# Side-chain swaps in a minibinder against a phosphotyrosine protein phosphatase I domain

The target was a phosphotyrosine protein phosphatase I domain-containing protein from Eubacteriales.

Target sequence: MGYRKIVIIGENNLCRSFMAEVILRGLIKRRNVSDIEVISRGLVVLFSEPVSPMAVSILNRHGYEIAEFRSSQLTEEDLESSDLALTMTKEQAEQVRTNFKAQTTCMSVGTFIDIEEEVPEVTEDTPEAFEKCFQSIESWMEAVADRIIGELLP

Starting binder sequence: MRRLTKAERRYRRRKRLRKRARKIYLEIMAELKARGKDDPQTAIALIQFFEAVLTGLVDREEAQ

In silico complex, binder last:
């Protein structure tokens, strides 16, 4: 029993959830697991757009592979096709559970890895703020990867 | 501080558009709530309407 598809959910899908997708995918690949799909979406995406170039730059500097990416609105189909939905905050997890019909297991990243902290928001358009965010997300995605892959390996 | 790239300047301009669009979206949702019409399906339809209208503008900006 394990996860085959995970959707990571943020507010606008331009920074935190995008970075989390890229990082988690990379960490799973580095662990030689190839059968887990990771996608990301936003709760309110009023137009589809390319992601933050600072986020792309930081991911590249840290050796993560980035496919072409545009922000995308979360849909019922995204949830229905996913085994697990991970949000940046507990409030966002509640919003997903309230606003969508899908029965997909949904919780914040913090809840999933059993910590009280939530994925920090990037408040400034500076390389320093994005680097701090990256370091936090990478640490949390390491723990997510451990949990997901630990469930595949009895 | 270093000079911004073309992509970074575009992202900052889009950030302003995103903020304005979100403000309008929230104003419309408040009106719908006052009328008892703010159900999740209506909210999603409104988001999709914004997406249909605004993504073309963004695409033209990114092509330049």
């Amino acid at each position: 029993m394990g996860y085959r598809k995970i959707v990571i959910i943020g507010e606008n899908n331009l920074c935190r959830s995008f970075m989390a997708e890229v990082i988690l995918r990379g960490l799973i690949k580095r662990r030689n697991v190839s059968d887990i799909e990771v996608i990301s979406r936003g709760l309110v995406v009023l137009f589809s757009e390319p992601v933050s170039p600072m986020a792309v730059s930081i991911l590249n500097r840290h050796g993560y592979e980035i496919a072409e990416f545009r922000s995308s609105q979360l849909t019922e189909e995204d949830l229905e096709s996913s085994d697990l939905a991970l949000t940046m905050t507990k409030e966002q997890a509640e919003q997903v559970r309230t606003n969508f019909k899908a029965q997909t297991t949904c919780m914040s990243v913090g809840t999933f890895i059993d910590i009280e902290e939530e994925v920090p928001e990037v408040t400034e358009d500076t390389p320093e703020a994005f680097e701090k965010c990256f370091q936090s997300i990478e640490s949390w995605m390491e723990a997510v990867a451990d949990r997901i892959i630990g469930e595949l390996l009895p | 501080m270093r000079r911004l790239t073309k992509a970074e300047r575009r992202y900052r301009r889009r950030k302003r558009l995103r903020k304005r669009a979100r403000k309008i979206y929230l104003e419309i949702m408040a009106e719908l709530k006052a009328r008892g019409k703010d159900d999740p399906q209506t909210a999603i339809a409104l988001i999709q309407f914004f997406e249909a209208v605004l993504t073309g503008l963004v695409d033209r900006e990114e092509a330049q």

All structures and binding effects described here were computed rather than measured.

## 1. R12Y/T55V

For the R12Y/T55V variant, predicted binding deteriorated sharply, and no reliable complex emerged. Binder Arg12 (first helix) had hydrogen-bonded to the backbone of target Asp125, and binder Thr55 (second helix) to that of target Ser48. Valine lacks threonine's hydroxyl and tyrosine lacks arginine's charge, so either swap could have been responsible.

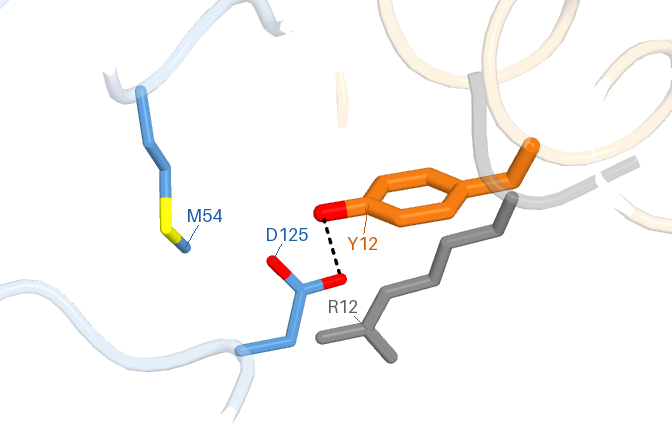
R12Y near target Met54 and Asp125, with the old side chain in gray, the new one in orange and target residues in blue. Each close-up shows one of several predicted models, with close polar atoms joined by dashes; the discussion ignores those that don't recur across predictions.

## 2. Y25D

Y25D was predicted to impair binding severely, leaving no dependable placement for the binder. Its Tyr25, in the first helix, had rested against target Val44 and Leu46. A short, charged aspartate was presumably a poor cover for these hydrophobic loop residues.

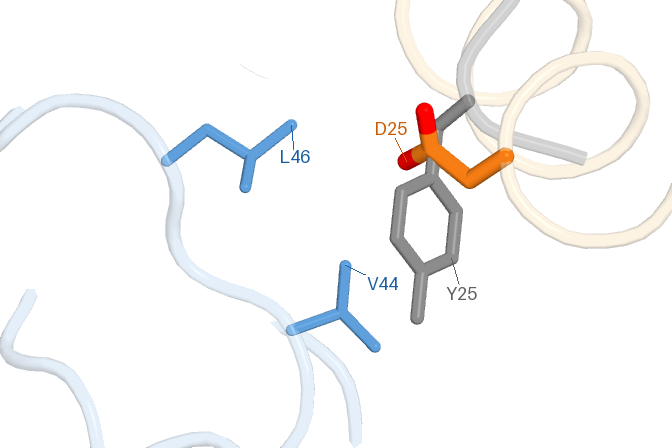
Y25D with target Val44 and Leu46.

## 3. R14I/L54V

The short version for R14I/L54V: much worse predicted binding, with an uncertain pose. Binder Arg14 had formed a salt bridge with target Glu49 and a hydrogen bond to the target's Pro50 backbone, while binder Leu54 lay against target Phe47. Isoleucine can make neither polar interaction, and valine has less reach than leucine, but their effects were not separated.

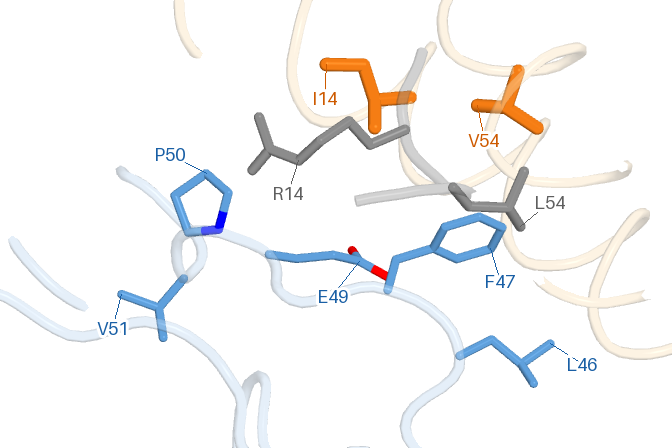
R14I/L54V beside target Leu46, Phe47, Glu49, Pro50 and Val51.

## 4. Y11W

Model output for Y11W: essentially unaltered binding. Like the tyrosine, binder Trp11 sat against target Val51, Ser52 and Pro53, and it also reached target Leu14. Binder Arg12, however, lost its hydrogen bond to the target's Asp125 backbone. The site apparently accepted either aromatic ring, and the starting design remained the parent sequence.

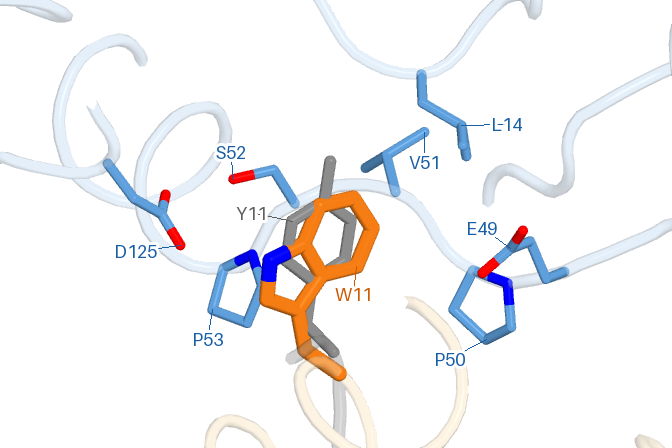
Y11W among target Leu14, Val51, Ser52, Pro53 and Asp125.

## 5. Y11R/L54F

Summary for Y11R/L54F: a predicted setback. Binder Arg11 traded the tyrosine's contacts with target Val51, Ser52 and Pro53 for a salt bridge to target Asp125. Binder Ala7 and Glu8 also left that proline, and binder Phe54 only grazed target Leu46 and Phe47. The lost packing may have outweighed the new charge pair, although neither swap was tested alone.

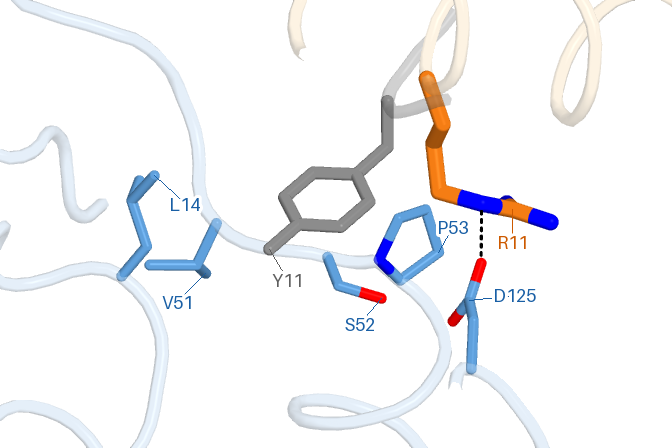
Y11R with target Leu14, Val51, Ser52, Pro53 and Asp125.

## 6. R18Y

When R18Y was introduced into the parent sequence, predicted binding improved. Binder Arg18, in the first helix, had touched target Leu14 and Phe47 and paired with target Glu49. Tyr18 gave up that salt bridge but nestled against target Asn12, Leu46 and Phe47 and hydrogen-bonded to the target's Val44 backbone. A ring tipped with a hydroxyl plausibly suited a site that mixes nonpolar side chains with accessible backbone. This variant became the parent sequence.

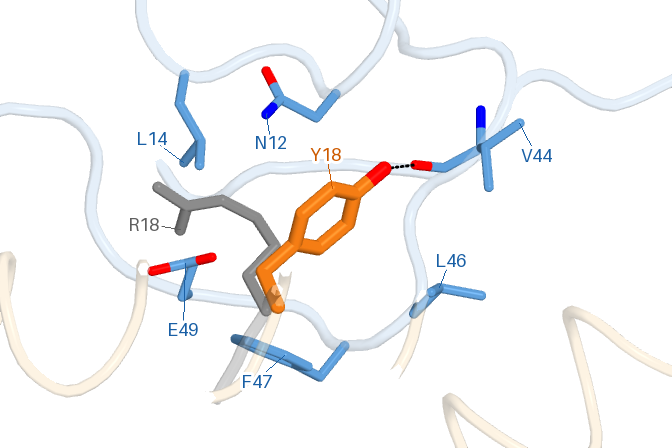
R18Y amid target Asn12, Leu14, Val44, Leu46, Phe47 and Glu49.

## 7. R22L

For the R22L variant, modelled binding deteriorated substantially. Binder Arg22 had formed a salt bridge with target Glu11, whereas Leu22 touched target Leu46 instead. Binder Tyr25 also lost contact with target Val44. The added hydrophobic contact seemed a poor exchange for the charge pair.

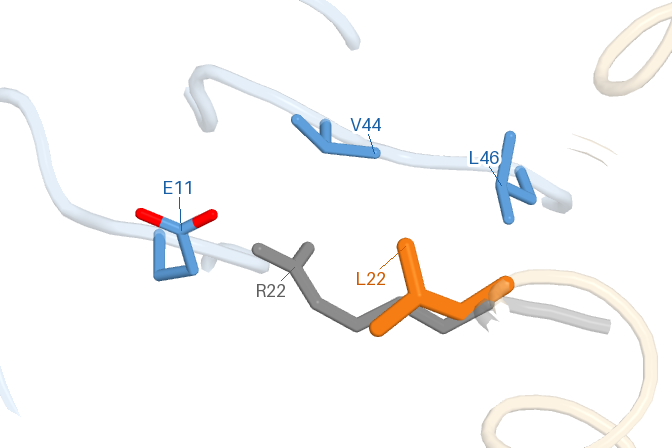
R22L with target Glu11, Val44 and Leu46.

## 8. E51S

E51S was predicted to impair binding by a wide margin. Binder position 51, in the second helix, kept its backbone-to-backbone hydrogen bond with target Leu46, and the serine added a bond to the target's Val45 backbone and a contact with target Gln73.

These local gains did not explain the outcome. Changes elsewhere may have mattered: binder Arg14 lost its bond to target Pro50 and approached the like-charged target Arg70, while binder Ile47 left target Leu46.

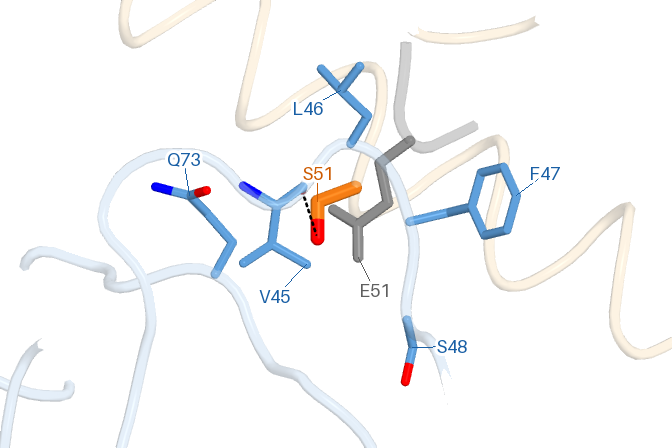
E51S beside target Val45, Leu46, Phe47, Ser48 and Gln73.

## 9. Y11L/R12A

The short version for Y11L/R12A: far worse expected binding, without a credible docked structure. In the parent sequence, binder Tyr11 covered target Ser52 and Pro53, and binder Arg12 held target Asp125 through a salt bridge and a hydrogen bond. Removing the ring and the charge together may have loosened this end of the first helix.

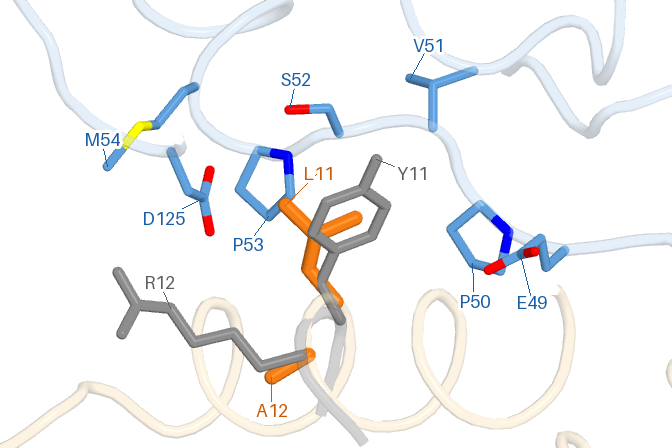
Y11L/R12A laid onto the earlier design's pose, near target Ser52, Pro53 and Asp125.

## 10. Y25F/I47R

Model output for Y25F/I47R: strongly impaired binding. Binder Tyr25 and Ile47 had both covered target Val44 and Leu46, with the isoleucine also reaching target Gln73. In the variant the pose shifted: binder Phe25 met target Leu46 and Phe47, while binder Arg47 touched that phenylalanine and hydrogen-bonded to the target's Leu46 backbone. Neither retained target Val44. Placing a charge on this hydrophobic patch was a plausible cause, but the lost tyrosine hydroxyl could not be excluded.

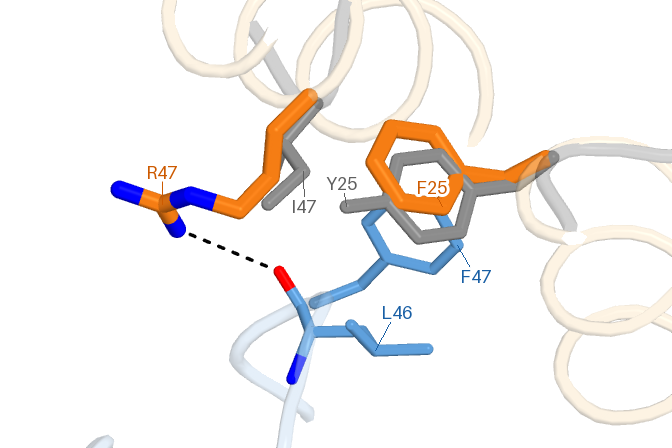
Y25F/I47R near target Leu46 and Phe47, with the old binder laid onto the new pose.

## 11. T55M/E62Y

Summary for T55M/E62Y: a large predicted setback. Binder Met55 lay against target Phe47 and Ser48 but could not reproduce the threonine's hydrogen bond to the Ser48 backbone. Binder Tyr62 found no stable partner, whereas Glu62 had touched target Pro50. Binder Arg14 also lost its polar links to target Glu49 and Pro50. Weaker anchoring along this target loop may have been the cost, from either swap or both.

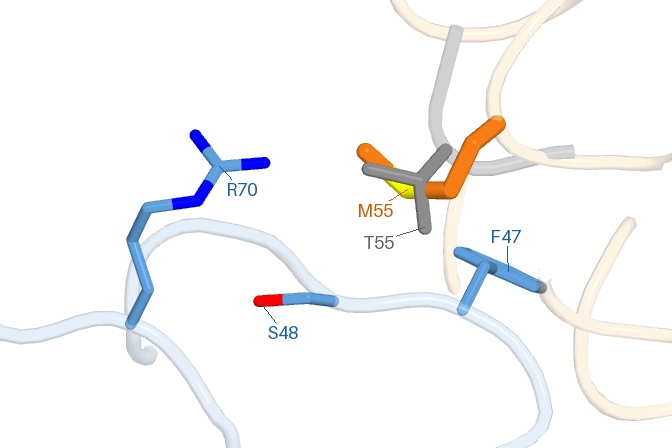
T55M with target Phe47, Ser48 and Arg70.

## 12. I47T/L54S

When I47T/L54S was introduced into the parent sequence, predicted binding declined steeply and the binder's placement became uncertain. Binder Ile47 had contacted target Val44, Leu46 and Gln73, and binder Leu54 had contacted target Phe47. The smaller, polar pair probably stripped away much of the second helix's hydrophobic grip.

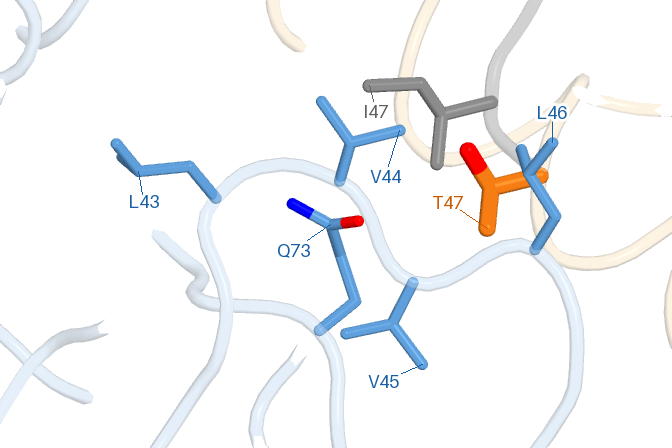
I47T near target Leu43, Val44, Val45, Leu46 and Gln73.

## 13. A21H

For the A21H variant, computed binding deteriorated drastically, and no trustworthy complex was obtained. Binder Ala21 had only brushed target Leu46, so there was little contact to lose. More likely, the bulkier, polar histidine did not fit the available space.

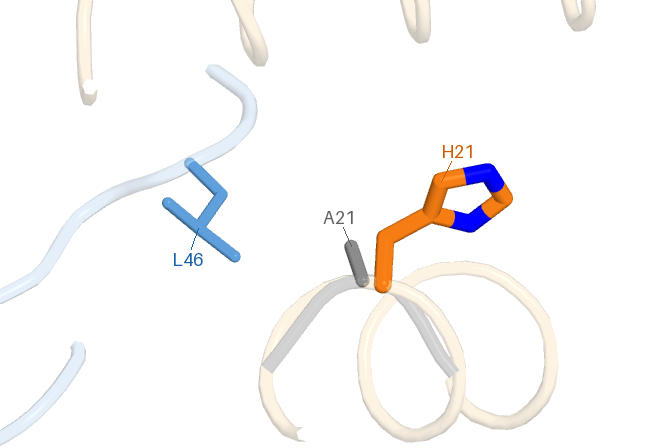
A21H next to target Leu46.

## 14. K15R/E51S

K15R/E51S was predicted to improve binding. Binder Lys15 had made only marginal contact with target Asp125, whereas Arg15 formed a salt bridge with target Glu49. Binder Ser51 kept the backbone bond to target Leu46, and binder Tyr18 gained a hydrogen bond to target Asn12.

E51S alone had fared badly on the same parent sequence in round 8, so K15R made the difference in that background, perhaps through the new salt bridge. K15R was not tested alone, leaving the serine's value unknown. Both swaps were carried forward.

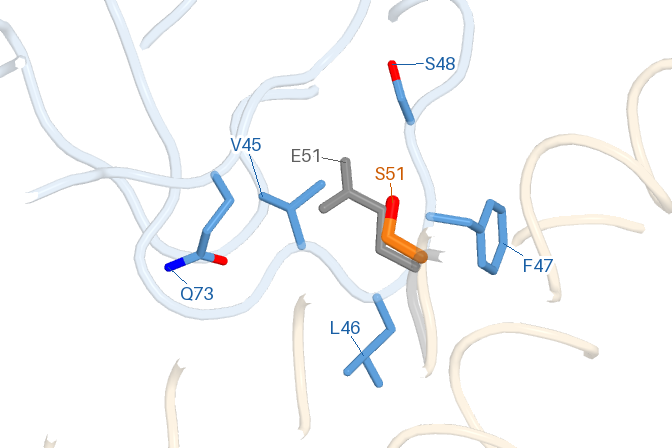
E51S with target Val45, Leu46, Phe47, Ser48 and Gln73.

## 15. R15H/Q41Y

The short version for R15H/Q41Y: much worse predicted binding, with no convincing pose. Binder Arg15 had paired with target Glu49, while binder Gln41 scarcely reached target Lys101. Histidine, shorter and mostly neutral, was unlikely to keep the salt bridge, though the bulky tyrosine may also have contributed.

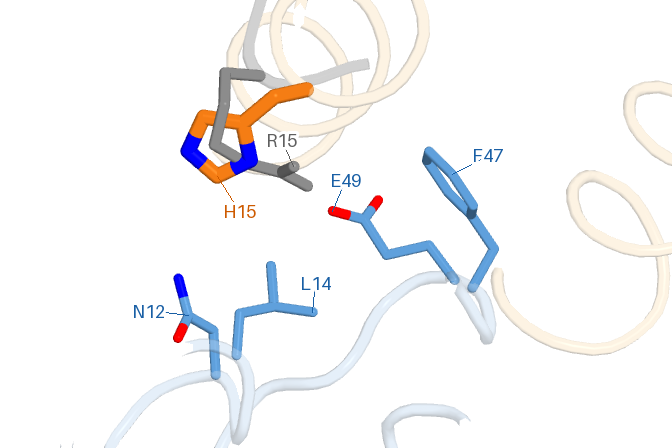
R15H near target Asn12, Leu14, Phe47 and Glu49.

## 16. L17E

Model output for L17E: severely impaired binding, with no well-defined complex. Binder Leu17 had leaned against target Phe47. Glutamate presumably removed that hydrophobic contact and put a negative charge beside the ring.

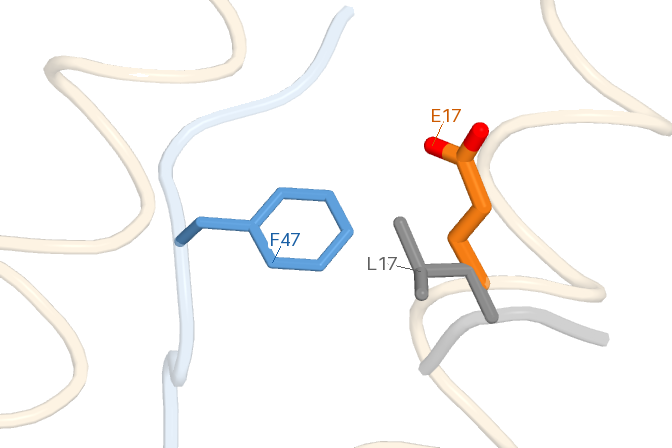
L17E next to target Phe47.

## What the predictions favored at this target

The best design came from round 14 and carried K15R/R18Y/E51S. Its predicted binding was far better than that of the starting design, and its interface was modelled with confidence.

Final binder sequence: MRRLTKAERRYRRRRRLYKRARKIYLEIMAELKARGKDDPQTAIALIQFFSAVLTGLVDREEAQ

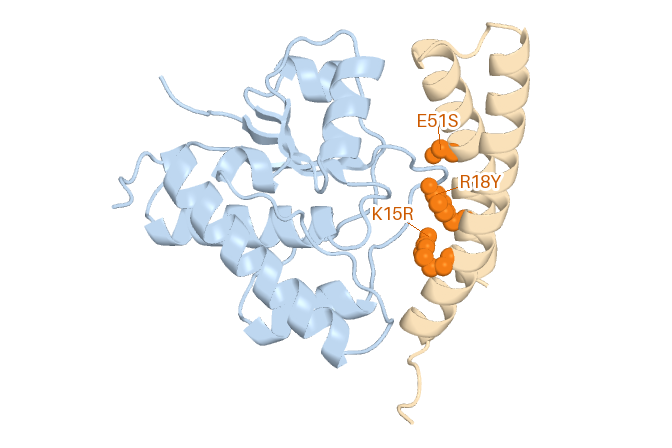
The whole final complex, with the target in pale blue, the binder in pale orange and the side chains that differ from the start as orange spheres.

The predictions favored hydrophobic cover for target Val44, Leu46 and Phe47, supplied by binder Leu17, Tyr25, Ile47, Phe50 and Leu54, with a small alanine at binder position 21. Binder Tyr18 added both packing and hydrogen bonds, and either tyrosine or tryptophan at binder position 11 suited the stretch around target Pro53.

Around this core, the favored design matched charges: binder Arg12 with target Asp125, binder Arg14 and Arg15 with target Glu49, binder Arg22 with target Glu11, and binder Asp59 with target Arg70. The binder's position 51 backbone and Thr55 hydroxyl bonded to the target backbone at Leu46 and Ser48, respectively.

The clearest swaps to avoid placed acids at binder position 17 or 25, histidine at 21, leucine at 22, or serine at 51 without Arg15. Paired swaps argued more tentatively against shrinking or adding polarity to binder Ile47 and Leu54, and against removing binder Arg12, Arg14, Arg15 or the Thr55 hydroxyl.